# Swaps in a nanobody against a Roseobacteraceae DUF309 domain-containing protein

The target, a DUF309 domain-containing protein: MIDPDSGGRLPPHVYIPGQTPRHPENWFDAIKDSVTPDTKVEDLHQTDAFKTGLLYLKGGYFWECHEVLEAVWMQTPPASVEREMVQSLIQLANARLKILMGRPDAARRLCVMVDEHLQRCMPPQPILGLATEEVRGWLNAVRRELGQAI

The starting nanobody, numbered sequentially rather than by an antibody scheme: EVQLLESGGGEVQPGGSLRLSCAASGFTFSDYDMSWYRQAPGKQREWVSVIDTSGDTDYAESVKGRFTISRDNAKNTLYLQMSSLRAEDTAVYYCAKIKYSLDFWSGSNPDYWGQGTLVTVKP

The predicted pose of the binder on its target:
């Protein structure tokens, strides 16, 4: 559920490299600090960083999604399905960003990487509160926009 | 071990040009986004430019149109071509390796820095 006061989490503009200004380096620190070395992997989906990352992905804040989800990624175990899921979300945001930057070939390569990460999201479901097939639906929509086969 | 060795700094007159280089070793250079930062005397370090693994670039507004970042993956070298230099560009310039290694537009978290090269633009 989106917080009714989500305007406090939204930066003043979308950062699109080459087109709009980069955000101050510390703008996202409070959000990223919701993840600590003590955060258990099963609790990562409850952090402000994860929730805000999904909010940004849905809202078109793609660079920003990557920025806050990196904090979540850092606390996922290597070779875990949680890491694969977070990487798929980050790479999907990056693909969407490359489309905005006028770089469809880069976006297509990133979609291949997203698919590879999702293939490694083995049962049981959900992973971090997300069904793998739901995220695959998001990937397929981006691939359709890019003219790729599904 | 990661090493980043900057070179090419020096003194120039306003309006002049310099080309900075950063020789990288100890990691697979082509897998990582690379960036330039600078620090003027008495000021905080500030971001200058970034180039990702696909060759896409971005620049701080203060240097857009005057600086060009590039990379040569065969030589493991990052470059910054600086032109139309101004007194405000005087700083120590640092090469930085970005922490995240996936082929996408990177976050802003350098994990290794060079020792820097001084650029002085005379008033």
């Amino acid at each position: 559920m989106i917080d009714p006061d989500s305007g406090g989490r939204l930066p003043p503009h979308v950062y699109i490299p080459g087109q709009t200004p980069r955000h101050p380096e510390n703008w996202f620190d409070a959000i990223k600090d919701s993840v600590t070395p003590d955060t258990k992997v099963e609790d990562l989906h409850q952090t402000d960083a994860f929730k805000t990352g999904l909010l940004y992905l849905k809202g078109g804040y793609f660079w920003e999604c990557h920025e806050v989800l990196e904090a979540v990624w850092m606390q996922t175990p290597p070779a875990s399905v949680e890491r694969e899921m977070v990487q798929s979300l980050i790479q999907l945001a990056n693909a969407r960003l490359k489309i905005l930057m006028g770089r469809p070939d880069a976006a297509r390569r990133l979609c291949v990487m997203v698919d590879e990460h999702l293939q490694r999201c083995m049962p049981p479901q959900p992973i971090l509160g997300l069904a793998t097939e739901e995220v695959r639906g998001w990937l397929n929509a981006v691939r359709r926009e890019l003219g790729q086969a599904i | 071990e990661v090493q980043l060795l900057e070179s090419g700094g020096g003194e120039v007159q306003p309006g002049g040009s310099l080309r900075l280089s950063c020789a990288a070793s100890g990691f697979t250079f082509s897998d990582y986004d690379m960036s330039w930062y600078r620090q003027a005397p008495g000021k905080q370090r500030e971001w200058v430019s970034v180039i990702d693994t696909s060759g896409d670039t971005d620049y701080a507004e203060s240097v857009k149109g005057r600086f060009t970042i590039s990379r040569d993956n065969a030589k493991n070298t990052l470059y910054l071509q600086m032109s139309s230099l101004r007194a405000e560009d005087t700083a120590v310039y640092y090469c930085a390796k970005i922490k995240y290694s996936l082929d996408f537009w990177s976050g802003s978290n350098p994990d290794y820095w060079g020792q820097g090269t001084l650029v002085t633009v005379k008033p």

Every structure and change in binding described here was computed, and none was measured.

## D58->N and S106->D

Introducing D58->N and S106->D decreased predicted affinity. In CDR2, D58 had hydrogen-bonded to the target's Y15 and G18 backbone while resting against Y15 and P17. S106 in CDR3 had only grazed target W63 and H66. This design could not be placed reliably, and neither swap can be blamed alone.

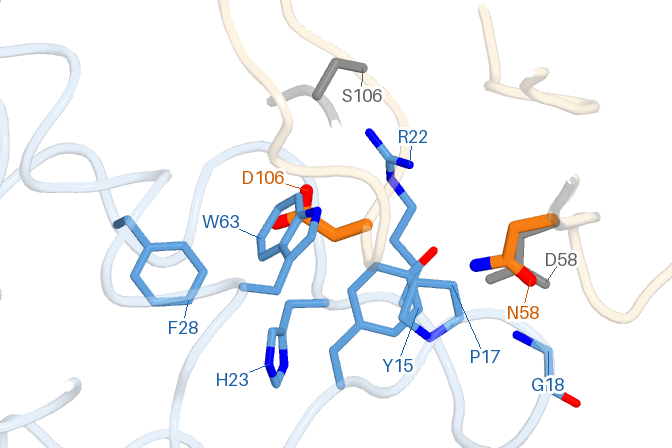
D58->N and S106->D overlaid on the earlier pose near Y15, P17, G18 and W63, with old side chains gray, new ones orange and target residues blue. Throughout, dashed lines are the polar contacts of just the one model drawn; a bond that most other predictions lack is treated as absent in the text.

## W105->Y

In the W105->Y design, modelled recognition was poorer than at the start. The CDR3 tryptophan had lain against target P17, W63 and L97. Tyrosine gave no dependable pose, so keeping an aromatic ring was apparently not enough.

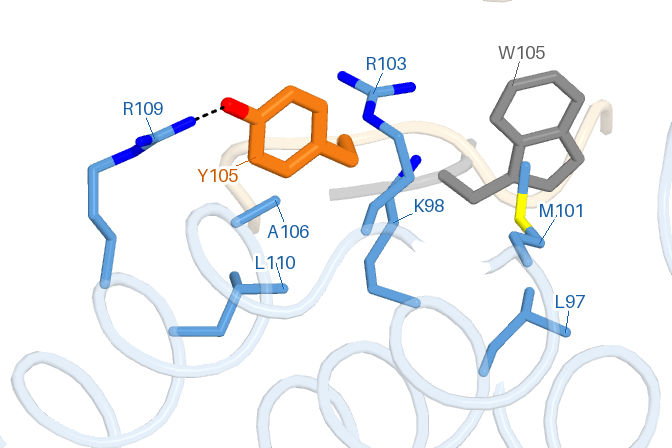
W105->Y with target L97, K98 and M101.

## I98->R and S106->T

As I read the prediction, I98->R with S106->T was a large gain for binding. In CDR3, I98 had made no lasting contact, whereas the long, positive arginine formed a salt bridge with target E70. T106 lost serine's faint contacts. Binder N109 traded its hydrogen bond to E70 for a backbone bond to target E25, and framework Y37 gained packing and a hydrogen bond there too. The salt bridge is the likeliest explanation, though this pair alone could not establish that. Both swaps were carried forward.

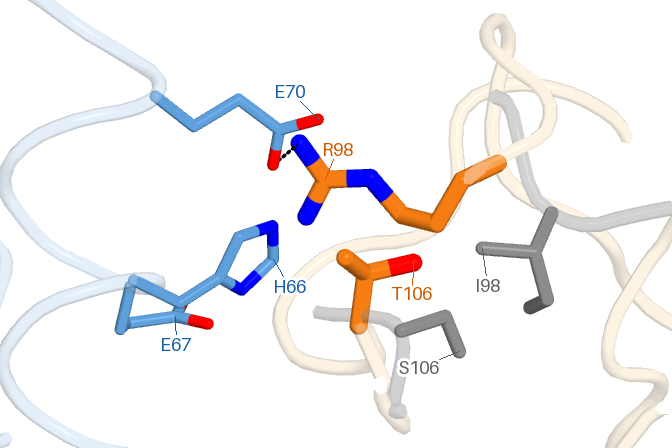
I98->R and S106->T with target H66, E67 and E70.

## D58->T

With the best design so far as the baseline, D58->T sharply lowered computed affinity. Aspartate had hydrogen-bonded to target Y15 and the G18 backbone, and threonine yielded no trustworthy pose. Since the earlier asparagine design also suffered, this spot probably favors a carboxylate as its hydrogen-bond acceptor.

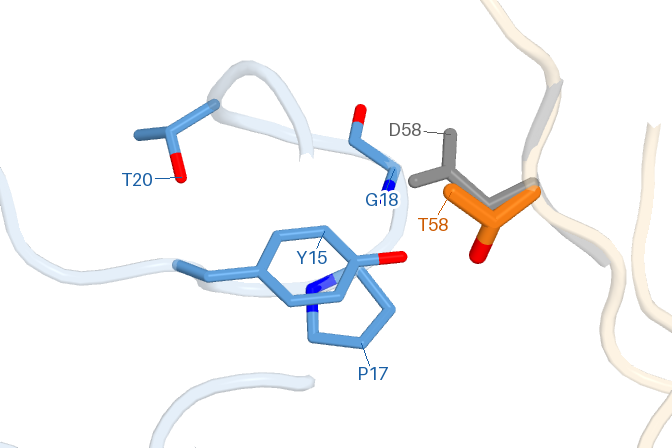
D58->T overlaid on the earlier pose, with target Y15, P17, G18 and T20.

## D52->E

Putting D52->E into CDR2 greatly decreased predicted affinity. D52 had formed a salt bridge with target K98, and the new design had no reliable placement. Glutamate keeps the charge but adds a methylene, which suggests that reach mattered as well as charge.

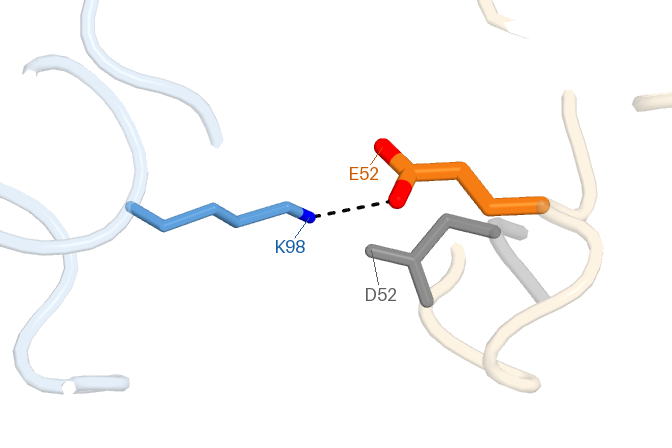
D52->E beside target K98.

## W105->L

In the W105->L design, predicted recognition improved over the best design so far. Tryptophan had been touching target P17, W63 and M101. Leucine kept the packing with P17 and M101 and hydrogen-bonded to W63 through its backbone. Nearby, binder L102 gained contact with target E70 and a backbone bond to N94, while binder F104 reached target L97. Perhaps a compact, nonpolar side chain let CDR3 settle in a way neither aromatic allowed. The swap was kept.

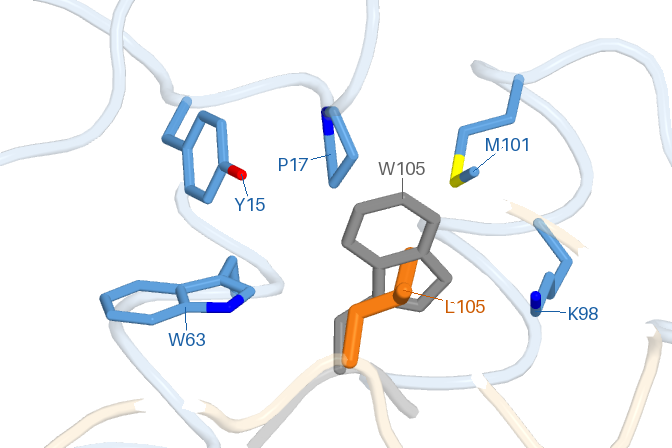
W105->L among target P17, W63 and M101.

## D56->K and G107->R

The way I see it, D56->K with G107->R was a heavy loss for modelled binding. D56 in CDR2 had formed salt bridges with target K98 and R103, while G107 in CDR3 had only skimmed target R22 and E25. No convincing pose emerged. Lysine would plausibly repel those basic partners, but the added arginine may also have hurt.

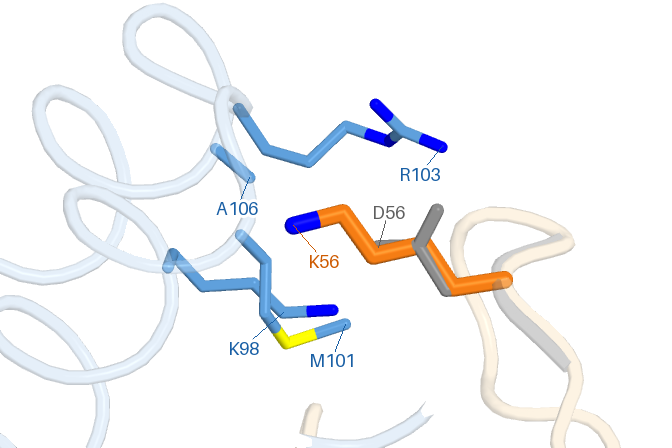
D56->K overlaid on the earlier pose, with target K98, M101 and R103.

## K99->P and Y100->L

Against the best design so far, K99->P with Y100->L lowered expected affinity substantially. In CDR3, K99 had had no steady partner, and Y100 had leaned on target W73 and M74. Proline now touched target E70, and leucine met E70, W73 and I90. However, binder L102 lost its E70 packing and N94 bond, and binder N109 lost its E25 bond. Either swap may have distorted the loop, making local contacts at the neighbors' expense.

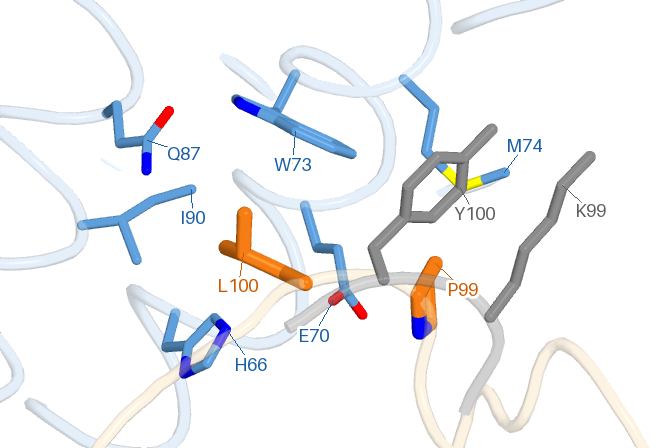
K99->P and Y100->L with target E70, W73, M74 and I90.

## F104->T and P110->G

Introducing F104->T and P110->G into CDR3 cut predicted affinity steeply. The phenylalanine had nestled against target W63, H66, N94 and L97, whereas threonine merely brushed Q91. The binder shifted, and its Y37 and L102 lost packing. Removing the ring seems the likely cause, although glycine, which like proline made no stable contact, could have loosened the loop.

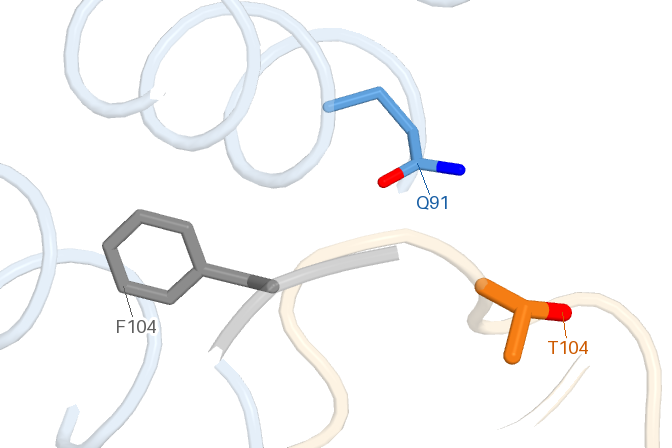
F104->T near target Q91, with the old binder overlaid on the new pose.

## N109->A

In the N109->A design, computed recognition was far poorer than in the best design so far. This CDR3 residue's backbone bond to target E25 dwindled to a light touch. Binder L102 also lost its bonds to target Q91 and N94, and binder F104 left target W63. Alanine has the same backbone, so I suspect the asparagine side chain helped shape the loop.

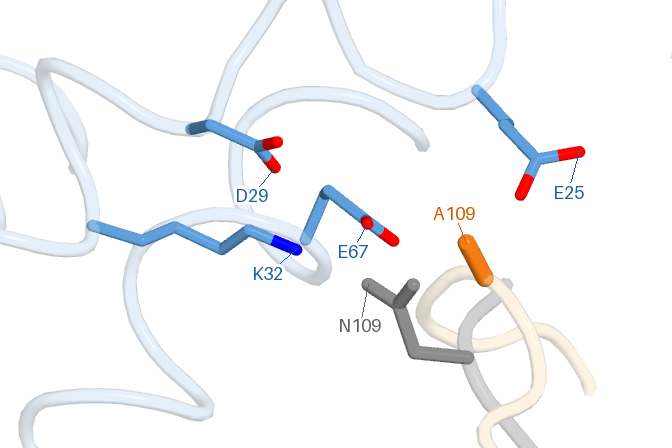
N109->A with target E25, D29, K32 and E67.

## R98->T

By my reading, R98->T was a major loss for predicted binding. Threonine made no lasting contact in place of the salt bridge to target E70, and binder Y37 let go of target E25. With T106 still present, this swap isolated the arginine and supported its role in the earlier gain.

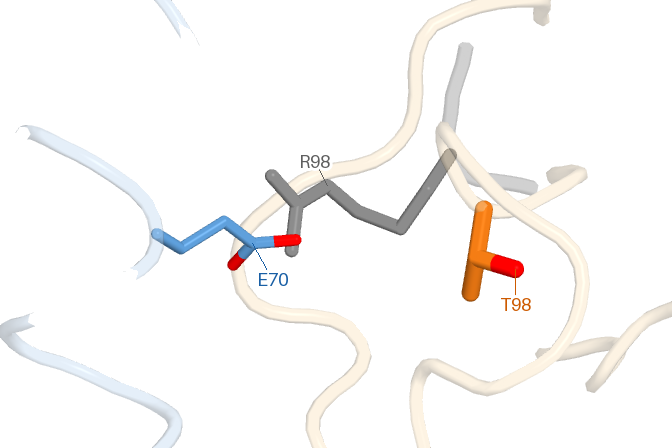
R98->T beside target E70.

## D103->T and G107->Y

Relative to the best design so far, D103->T with G107->Y strongly lowered modelled affinity. Both CDR3 positions had made only glancing contacts. Threonine now hydrogen-bonded to target Q91, and tyrosine pressed against Y15, R22 and W63. Meanwhile, binder Y37 and L102 lost their holds on target E25 and H66, respectively. The new contacts apparently did not compensate, though the swaps' effects could not be separated.

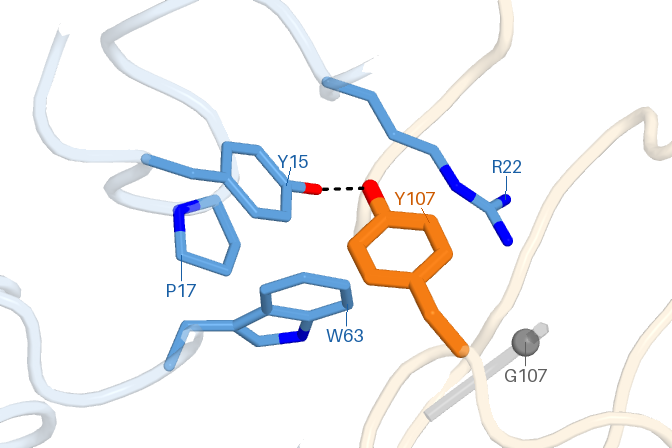
G107->Y with target Y15, P17, R22 and W63.

## S54->I

Introducing S54->I into CDR2 decreased expected affinity. Serine had sat lightly against target K98, A106 and R109. Isoleucine rested on target R103, but binder F104 lost packing with target W63 and L97, and binder N109 lost its E25 bond. A branched, greasy side chain was probably a poor match for this charged patch.

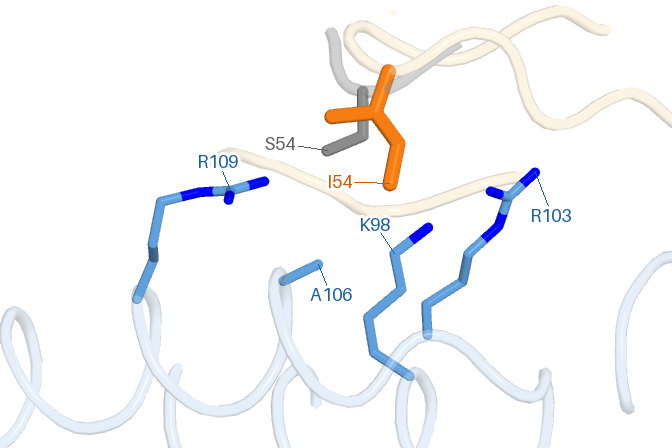
S54->I with target K98, R103, A106 and R109.

## S108->G

With S108->G, predicted recognition fell below that of the best design so far. The CDR3 serine had grazed target R22, E25, W63 and E67. Glycine grazed only E25 and E67, and binder L102 came off target H66. These small changes did not clearly explain the result.

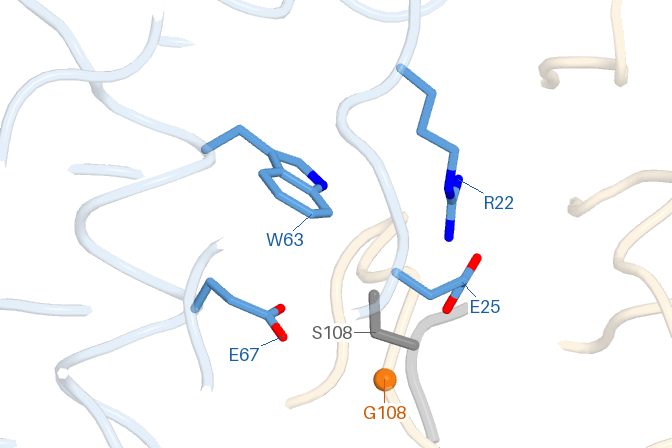
S108->G with target R22, E25, W63 and E67.

## S54->D

To my eye, S54->D was a gain for computed binding. Where serine had made only faint contact, aspartate formed salt bridges with target K98 and R109. Matching the patch's positive charge apparently outweighed binder L102 losing contact with target H66. The swap was kept.

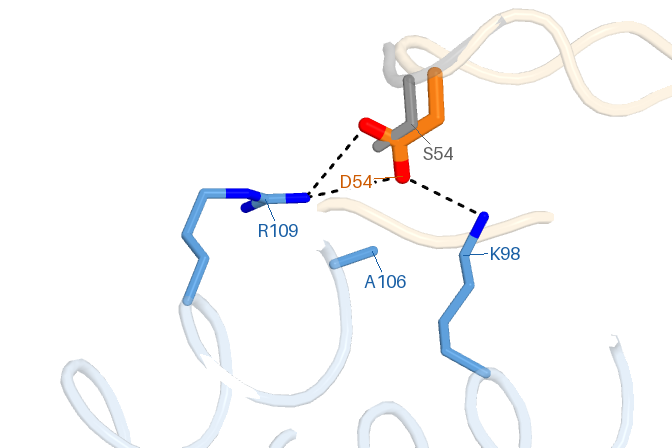
S54->D with target K98, A106 and R109.

## S54->D, I98->R, W105->L and S106->T together

The best design overall carried these four swaps. It was predicted to bind far better than the start, with a confidently modelled interface.

Its sequence: EVQLLESGGGEVQPGGSLRLSCAASGFTFSDYDMSWYRQAPGKQREWVSVIDTDGDTDYAESVKGRFTISRDNAKNTLYLQMSSLRAEDTAVYYCAKRKYSLDFLTGSNPDYWGQGTLVTVKP

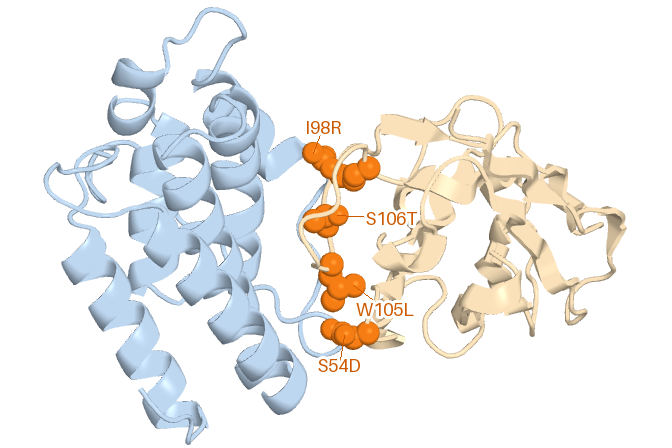
The whole final complex, with the target pale blue, the binder pale orange and the side chains changed from the start as orange spheres.

## What this target wants from a binder

The predictions favored an acidic CDR2, with aspartates at 52, 54 and 56 facing target K98, R103 and R109, and another at 58 hydrogen-bonding to target Y15 and G18. In CDR3 they favored arginine at 98 opposite target E70, packing from Y100, L102 and F104, and leucine over tryptophan or tyrosine at 105. Binder Y37 and N109 held target E25, and in the final model binder S108 hydrogen-bonded to target E25 and E67.

Single swaps argued against a longer acid at binder position 52, isoleucine at 54, threonine at 58 or 98, and trimming 108 or 109. Paired swaps cautioned, less directly, against reversing the charge at 56, proline at 99, losing the rings at 100 or 104, and bulk at 107. Above all, the predictions favored well-placed complementary charges and side chains that left the rest of CDR3 seated.